# A nanobody against a GIY-YIG domain-containing protein

A loop tyrosine, set among valines, leucines and a phenylalanine, marks the site examined here on a GIY-YIG domain-containing protein from an Omnitrophica bacterium. All structures and binding outcomes are computed, not measured.

Target sequence: MASLNMQGPYVLVPDKIDEVVPAKTPGNYAIGYVADSDFIVRYVGRASTDLNRELKGMVYRLSDCLFFKFSMAKSSKEAFKKECINYHDFGGNTQLKNTGHPVRRNGEEDWKCPCCDV

Starting nanobody: QVQLQESGGGLVQPGGSLRLSCAASGSISNIEAIGWYRQAPGKQREQVATIVGKTGIFYADSVKGRFTISRDNAKNTVYLQMNSLKPEDTAVYYCNAFWRDSSGRLRYSWGQGTQVTVSS

A model of the two together, with the target as the first chain:
Amino acid sequence: MASLNMQGPYVLVPDKIDEVVPAKTPGNYAIGYVADSDFIVRYVGRASTDLNRELKGMVYRLSDCLFFKFSMAKSSKEAFKKECINYHDFGGNTQLKNTGHPVRRNGEEDWKCPCCDV
Amino acid sequence: QVQLQESGGGLVQPGGSLRLSCAASGSISNIEAIGWYRQAPGKQREQVATIVGKTGIFYADSVKGRFTISRDNAKNTVYLQMNSLKPEDTAVYYCNAFWRDSSGRLRYSWGQGTQVTVSS
Repeated sequence: MASLNMQGPYVLVPDKIDEVVPAKTPGNYAIGYVADSDFIVRYVGRASTDLNRELKGMVYRLSDCLFFKFSMAKSSKEAFKKECINYHDFGGNTQLKNTGHPVRRNGEEDWKCPCCDV
Repeated sequence: QVQLQESGGGLVQPGGSLRLSCAASGSISNIEAIGWYRQAPGKQREQVATIVGKTGIFYADSVKGRFTISRDNAKNTVYLQMNSLKPEDTAVYYCNAFWRDSSGRLRYSWGQGTQVTVSS
């Protein structure tokens, strides 16, 4: 059984994000819906610098996905690693709405996924 | 402990209008999202319009500009004004709400559905 180890679920709207999600911190999120009291993960992501801002950018981006969970990360590198783990644990782009594996940005070229060779 | 009752469905010609109502009762102060889904025969249920939190509103792309969701808090009722109806809008329309029970657990309720048929 895959686990996110995250807080939530919460409704994905700006005022709830401000209430529960710290600004100016790296972290991870999952977006999805609720069925039979279970949170069903449909999208996973990370914030390198500001999880609050990143989540606000996701509001209304995914049809039928009104809820989110989140966790803070110690660093942007740890957020990348957790995003990779979450991506693979929840079925990658065959099950998730993510179009591909978590990407590396400028200055992150040496970061390795803990789950695969990408 | 949130109960939902839909009304307002019916038969209408293309280009016509209908207004659906969803009356909520029970522990309505705990509702975090409320809105409308629809299911046509042989298809999966799809989201149509939802009020999220206090002021957030989502619309499916297929209904933007034609449908308007609104809420009357005094009557505990959510409305779906459906204009410029097309045959592809034919479906059973369901009201759905997400709410927190007394332990803080997220729960949901569905109404019984109301049939909308758009046919010449």

Numbering is sequential along each chain rather than by antibody convention. Residues spelled out in full belong to the binder, and three-letter names denote the target.

## CDR2 and the Val34–Phe67 patch

Trial 1 changes threonine 50 to aspartate, glycine 56 to threonine and leucine 106 to aspartate. Threonine 50 rests on Leu66, the glycine grazes Tyr60, and the leucine covers Pro9, Val34 and Phe67. Relative to the start, the mutations greatly weaken the predicted association. No reliable pose emerges, possibly because charges now face nonpolar surfaces.

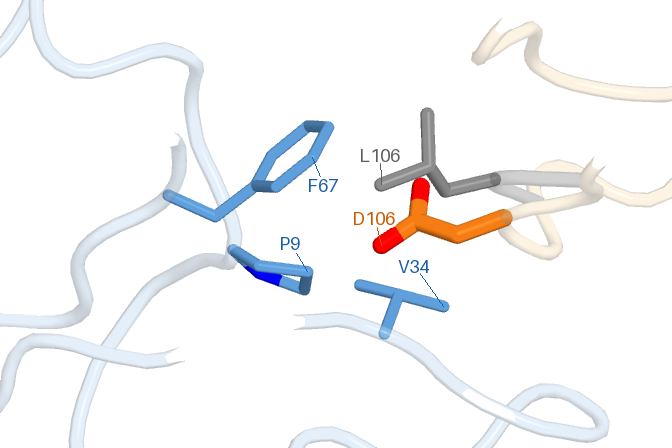
Leucine 106 to aspartate is overlaid on the earlier pose near Pro9, Val34 and Phe67, with the old side chain gray, the new orange and the target blue. Throughout, dashed lines are the polar contacts of just the one model drawn; the text goes by what most predictions agree on, which may be fewer bonds.

Trial 2 changes glycine 56 to lysine, beside Tyr60, and phenylalanine 58 to valine, against Ser63. Introducing both is predicted to raise binding, and this design becomes the current lead. The lysine lies along Val13, Val59 and Tyr60 and hydrogen-bonds to the Leu12 and Val59 backbone, while the valine meets Ser63 and Leu66. Lysine's long hydrocarbon stem and donor tip plausibly suit this site, though neither mutation is tested alone.

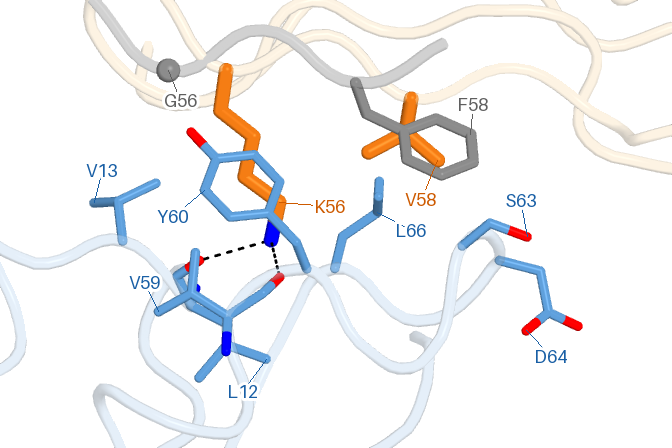
Glycine 56 to lysine and phenylalanine 58 to valine appear with Leu12, Val59, Tyr60 and Ser63.

## CDR3 at Pro9 and Phe67

Trial 3 changes arginine 100 to proline and leucine 106 to alanine. The arginine hydrogen-bonds to the Pro9 backbone, and the leucine contacts Phe67. Predicted affinity is sharply reduced. The binder cannot be placed with confidence, perhaps because proline donates no hydrogen bond and alanine covers little surface.

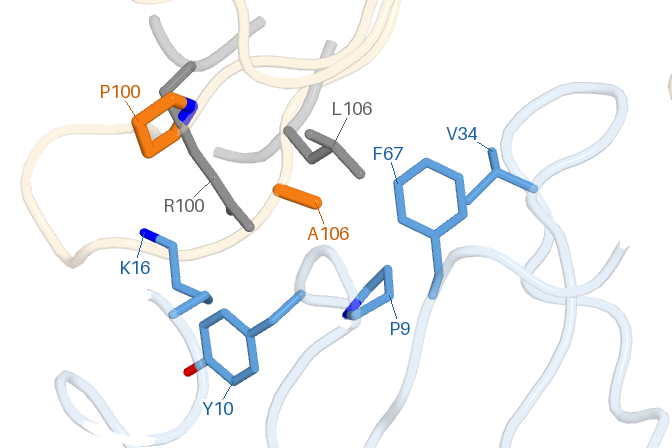
Arginine 100 to proline and leucine 106 to alanine appear with Pro9 and Phe67.

Trial 4 changes arginine 100 to lysine and leucine 106 to phenylalanine, at the same contacts. Carrying these, the binder forms a far weaker modelled interaction than the current lead. Again no pose is dependable, suggesting that shape matters beyond charge and hydrophobicity.

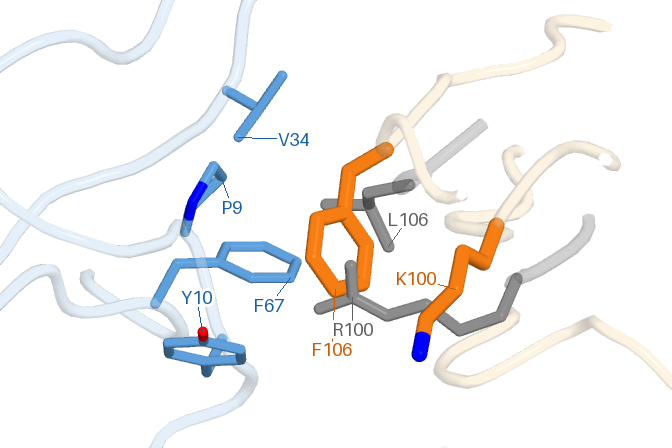
Arginine 100 to lysine and leucine 106 to phenylalanine appear with Pro9 and Phe67.

## The Tyr60 site and the Asp36 edge

Trial 5 changes lysine 56 to arginine at the Tyr60 site, arginine 100 to tyrosine at Pro9, and tyrosine 108 to glutamine at its Asp36 contact. The variant is kept as the current lead, with better predicted binding. Arginine 56 adds a bond to the Cys65 backbone, tyrosine 100 preserves the Pro9 bond, and glutamine 108 has no stable partner. The gain cannot be assigned to any one mutation.

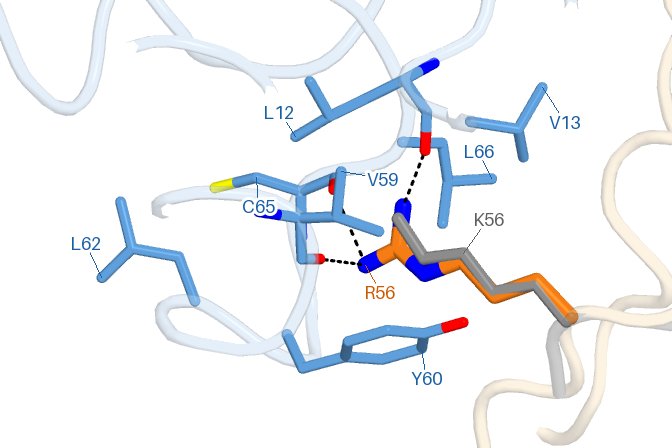
Lysine 56 to arginine is shown with Leu12, Val59 and Cys65.

Trial 6 changes arginine 56 to lysine and tyrosine 100 to arginine, both at those backbone bonds, and the unengaged glutamine 108 to glutamate. The variant is expected to bind more strongly and becomes the current lead. The Cys65 bond disappears, as do a salt bridge from glutamate 32 to Lys16 and the contact of leucine 106 with Pro9. Framework glutamine 47 gains a bond to the Ser63 backbone.

This design differs from that of trial 2 only at position 108, so the predictions prefer glutamate to tyrosine there. Its faint contact with Asp36 does not explain why.

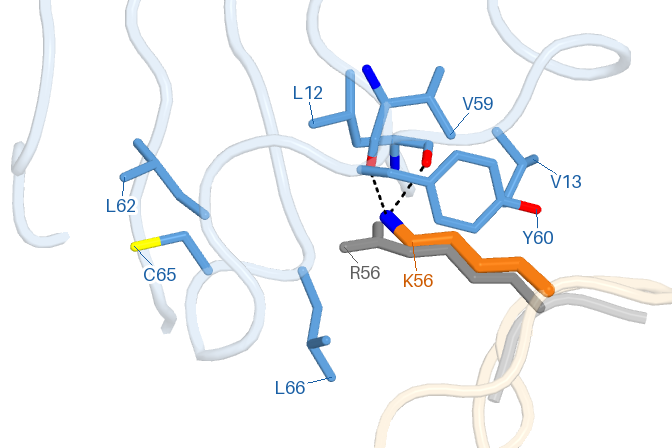
Arginine 56 to lysine is shown with Leu12, Val59 and Cys65.

## CDR1 at Val11 and CDR3 at Val34

Trial 7 changes glutamate 32 to phenylalanine at Val11, valine 58 to alanine at Ser63, and phenylalanine 98 to leucine at Val34 and Phe67. Relative to the current lead, these greatly weaken the computed association. No credible pose remains, and either added bulk at 32 or reduced packing elsewhere could be responsible.

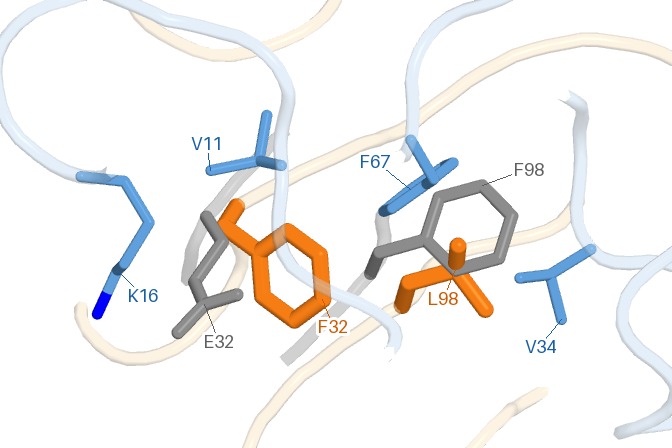
Glutamate 32 to phenylalanine and phenylalanine 98 to leucine appear with Val11, Val34 and Phe67.

Trial 8 changes glutamate 32 to leucine, against Val11, and arginine 100 to serine, at the Pro9 bond. Introducing them is predicted to lower binding. The leucine only brushes Val11, and the serine, probably too short to reach Pro9, holds no lasting contact.

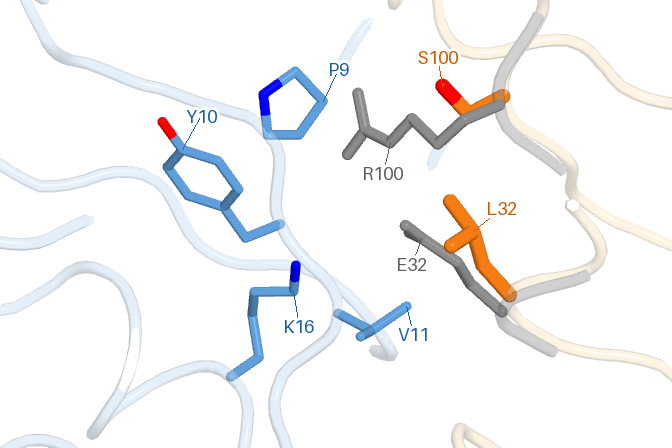
Glutamate 32 to leucine and arginine 100 to serine appear with Pro9 and Val11.

Trial 9 changes phenylalanine 98 to tyrosine, on Val34 and Phe67, and glutamate 108 to arginine, near Asp36. Modelled affinity is reduced. Both new residues hydrogen-bond to the Val34 backbone and the ring also reaches Leu66, while glutamate 32 leaves Val11. The new bonds may not repay the cost of removing water from polar groups.

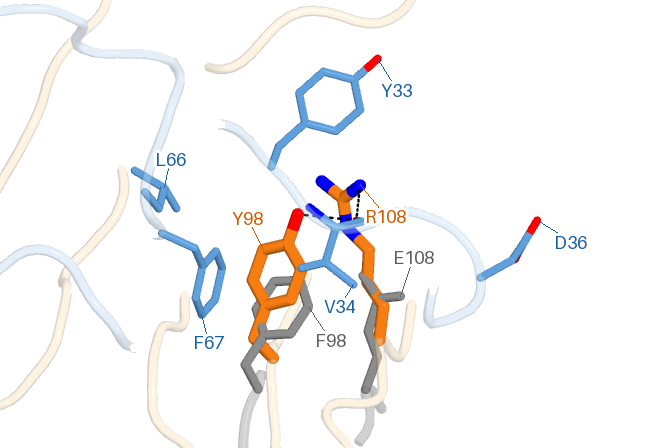
Phenylalanine 98 to tyrosine and glutamate 108 to arginine appear with Val34, Asp36 and Phe67.

## CDR2 around Val13

Trial 10 changes glycine 53 to tyrosine beside Val13, lysine 56 to leucine at the Leu12 and Val59 bonds, and leucine 106 to asparagine on Val34 and Phe67. With these, the predicted interaction is far weaker than the current lead's. The pose is unresolved. Crowding at 53, a missing donor at 56 and polarity at 106 are all plausible causes.

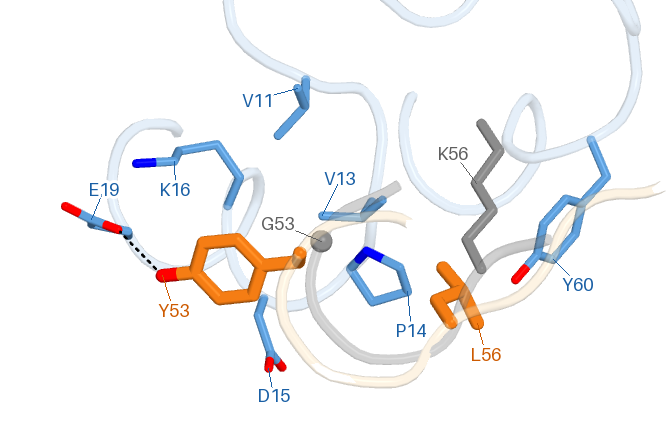
Glycine 53 to tyrosine and lysine 56 to leucine appear with Val13 and Tyr60.

Trial 11 changes valine 52 to phenylalanine, on Val11, Val13 and Leu66, and the backbone-bonded lysine 56 to phenylalanine. The variant is dropped, with much worse predicted binding. Both rings keep their predecessors' packing partners, but position 56 loses its hydrogen bonds. Nearby contacts also shift toward Tyr60, suggesting that the rings displace the binder.

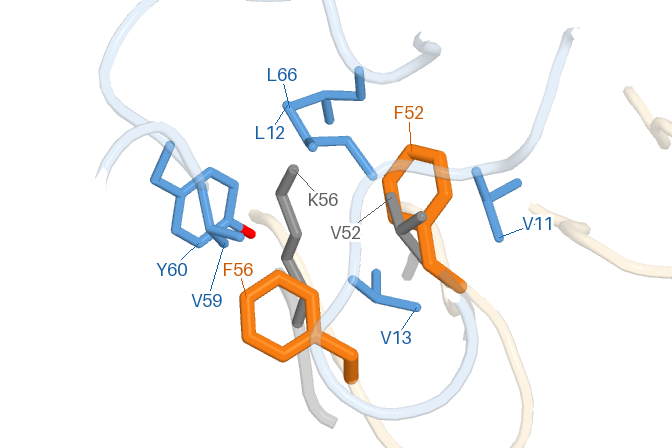
Valine 52 to phenylalanine and lysine 56 to phenylalanine appear with Val13, Tyr60 and Leu66.

Trial 12 changes lysine 56 to tyrosine, at the Leu12 and Val59 bonds, and phenylalanine 98 to leucine, on Val34 and Phe67. The variant is expected to bind far less strongly. The leucine retains both partners, whereas the tyrosine lies against Val13, Pro14 and Tyr60 without the backbone bonds, a likely source of the loss.

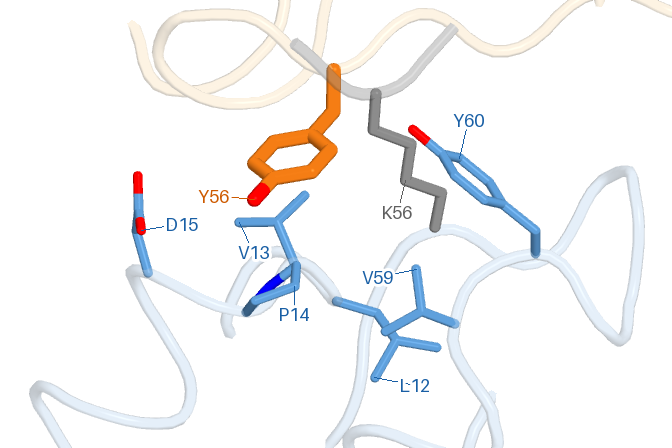
Lysine 56 to tyrosine is shown with Val13, Pro14 and Tyr60.

Trial 13 changes valine 52 to glycine on Val11, Val13 and Leu66, arginine 100 to asparagine at Pro9, and leucine 106 to glutamate on Val34 and Phe67. Against the current lead, these severely weaken the modelled association. No trustworthy pose results, consistent with stripping nonpolar cover from both patches.

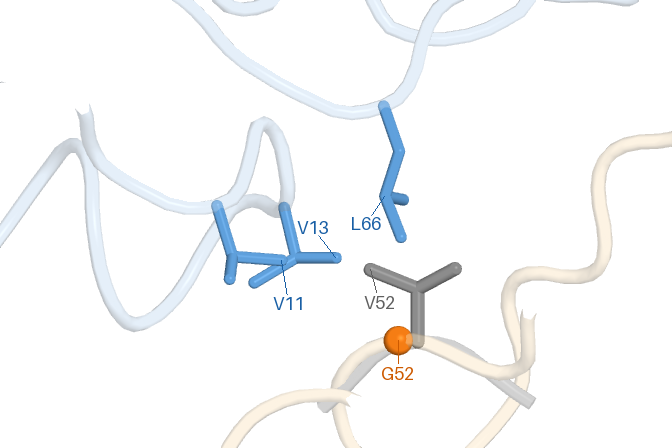
Valine 52 to glycine is shown with Val11, Val13 and Leu66.

Trial 14 changes isoleucine 28 to threonine, lysine 56 to histidine and glutamate 108 to glutamine. The isoleucine has no stable contact, the lysine bonds to Leu12 and Val59, and the glutamate skims Asp36. Introducing these is predicted to lower binding greatly. Positions 28 and 108 stay peripheral, while histidine contacts Val13 and Tyr60 but seems too short to make the backbone bonds.

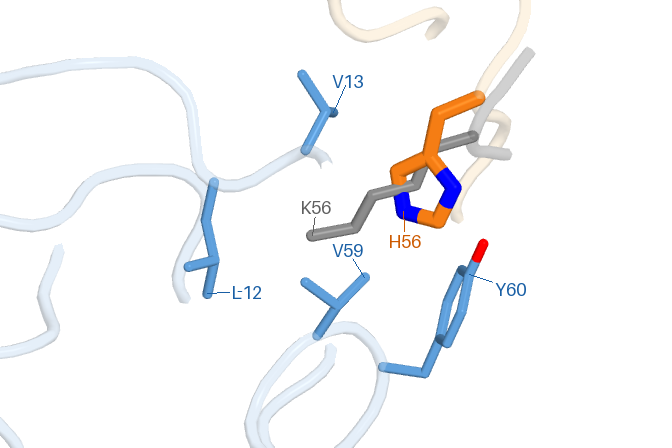
Lysine 56 to histidine is shown with Leu12, Val13, Val59 and Tyr60.

Trial 15 changes lysine 56 to arginine, at the same bonds, and glutamate 108 to methionine, near Asp36. Computed affinity is reduced. Arginine adds backbone bonds to Leu62 and Cys65, methionine grazes Val34, and glutamine 47 releases Serine 63's backbone on the target. The extra bonds apparently do not offset the other changes.

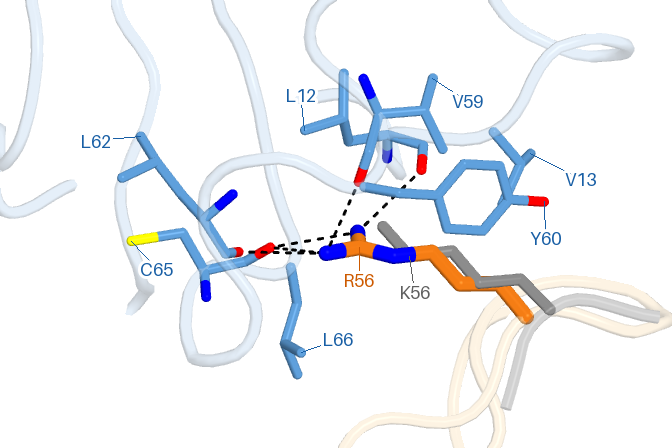
Lysine 56 to arginine is shown with Leu12, Val59, Leu62 and Cys65.

## The Pro9 backbone and the nonpolar patches

Trial 16 changes phenylalanine 98 to tyrosine on Val34 and Phe67, the unengaged tryptophan 99 to tyrosine, and arginine 100 to tyrosine at Pro9. Carrying these, the binder forms a weaker predicted interaction than the current lead. The mutated positions keep their partners, and contacts elsewhere are both gained and lost, leaving no clear explanation.

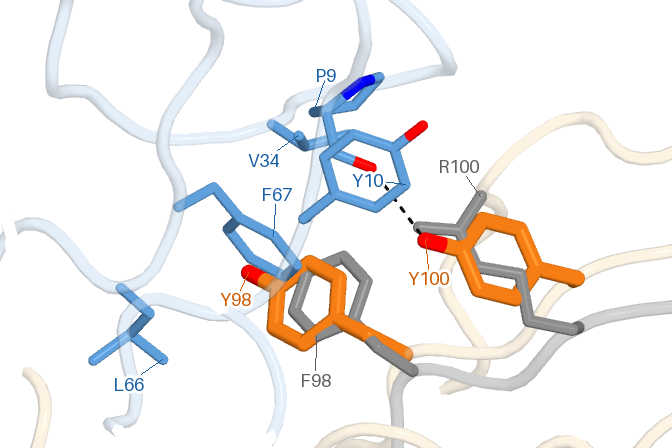
Phenylalanine 98 to tyrosine and arginine 100 to tyrosine appear with Pro9, Val34 and Phe67.

Trial 17 changes lysine 56 to histidine at Leu12 and Val59, arginine 100 to tryptophan at Pro9, and glutamate 108 to glutamine near Asp36. The variant is set aside, with far worse modelled binding. Histidine hydrogen-bonds to Tyr60, but positions 56 and 100 both lose their bonds to the target backbone, which probably outweighs it.

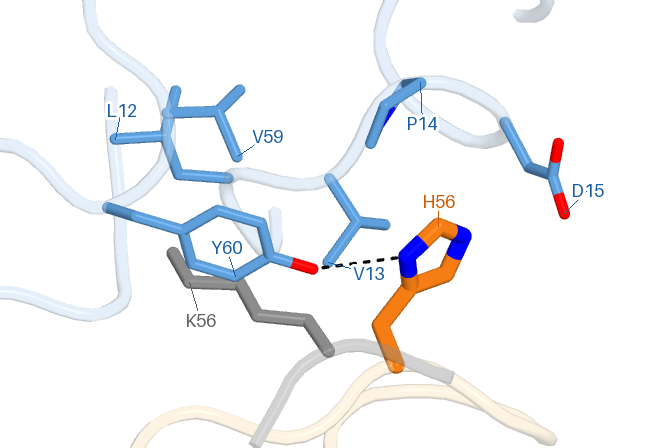
Lysine 56 to histidine is shown with Val13, Val59 and Tyr60.

Trial 18 changes threonine 50 to glycine on Leu66, arginine 100 to threonine at Pro9, and leucine 106 to isoleucine on Val34 and Phe67. The variant is expected to bind much less strongly. Isoleucine keeps the packing and adds a backbone bond to Ser37. The likelier causes are that positions 50 and 100 disengage and that glutamate 108 approaches the like-charged Asp36.

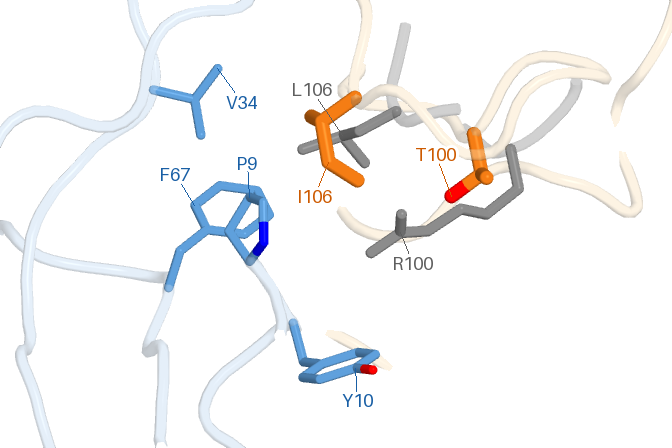
Arginine 100 to threonine and leucine 106 to isoleucine appear with Pro9, Val34 and Phe67.

Trial 19 changes glutamate 32 to threonine on Val11, valine 52 to alanine on Val11, Val13 and Leu66, and phenylalanine 98 to methionine on Val34 and Phe67. Relative to the current lead, these greatly weaken the predicted association. Threonine and methionine maintain contact, but alanine scarcely reaches its partners, suggesting an underfilled patch.

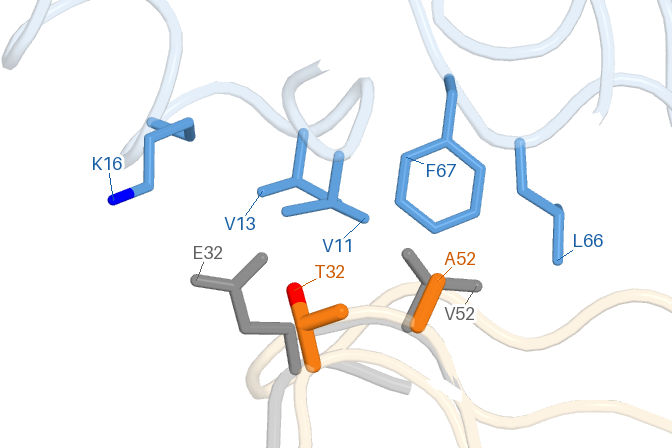
Glutamate 32 to threonine and valine 52 to alanine appear with Val11, Val13 and Leu66.

## The whole interface

The best design comes from trial 6 and carries glycine 56 to lysine, phenylalanine 58 to valine and tyrosine 108 to glutamate. Its interface is confidently modelled, and its predicted binding is far better than the start's.

Final sequence: QVQLQESGGGLVQPGGSLRLSCAASGSISNIEAIGWYRQAPGKQREQVATIVGKTKIVYADSVKGRFTISRDNAKNTVYLQMNSLKPEDTAVYYCNAFWRDSSGRLRESWGQGTQVTVSS

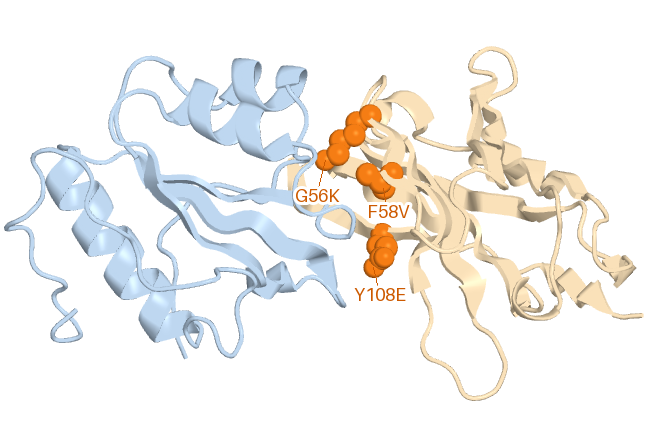
The final complex shows the target in pale blue and the binder in pale orange, with side chains that differ from the start as orange spheres.

Because the mutations come in groups, most preferences at single positions are inferences. The predictions favor a long, flexible hydrogen-bond donor at binder position 56, lysine or possibly arginine, that passes Val13 and Tyr60 to reach the Leu12 and Val59 backbone. They also favor closely fitted packing: valine 52 on Val11, Val13 and Leu66, threonine 50 on Leu66, valine 58 on Ser63, and phenylalanine 98 and leucine 106 on Val34 and Phe67. Position 100 is best served by a donor that reaches the Pro9 backbone, as arginine does, while glutamate suits 32 and 108.

The predictions disfavor designs with rings or leucine at 56, smaller residues at 50 or 52, short side chains at 100, polar residues at 106, or a replacement for phenylalanine 98. Added hydrogen bonds alone do not ensure better predicted binding.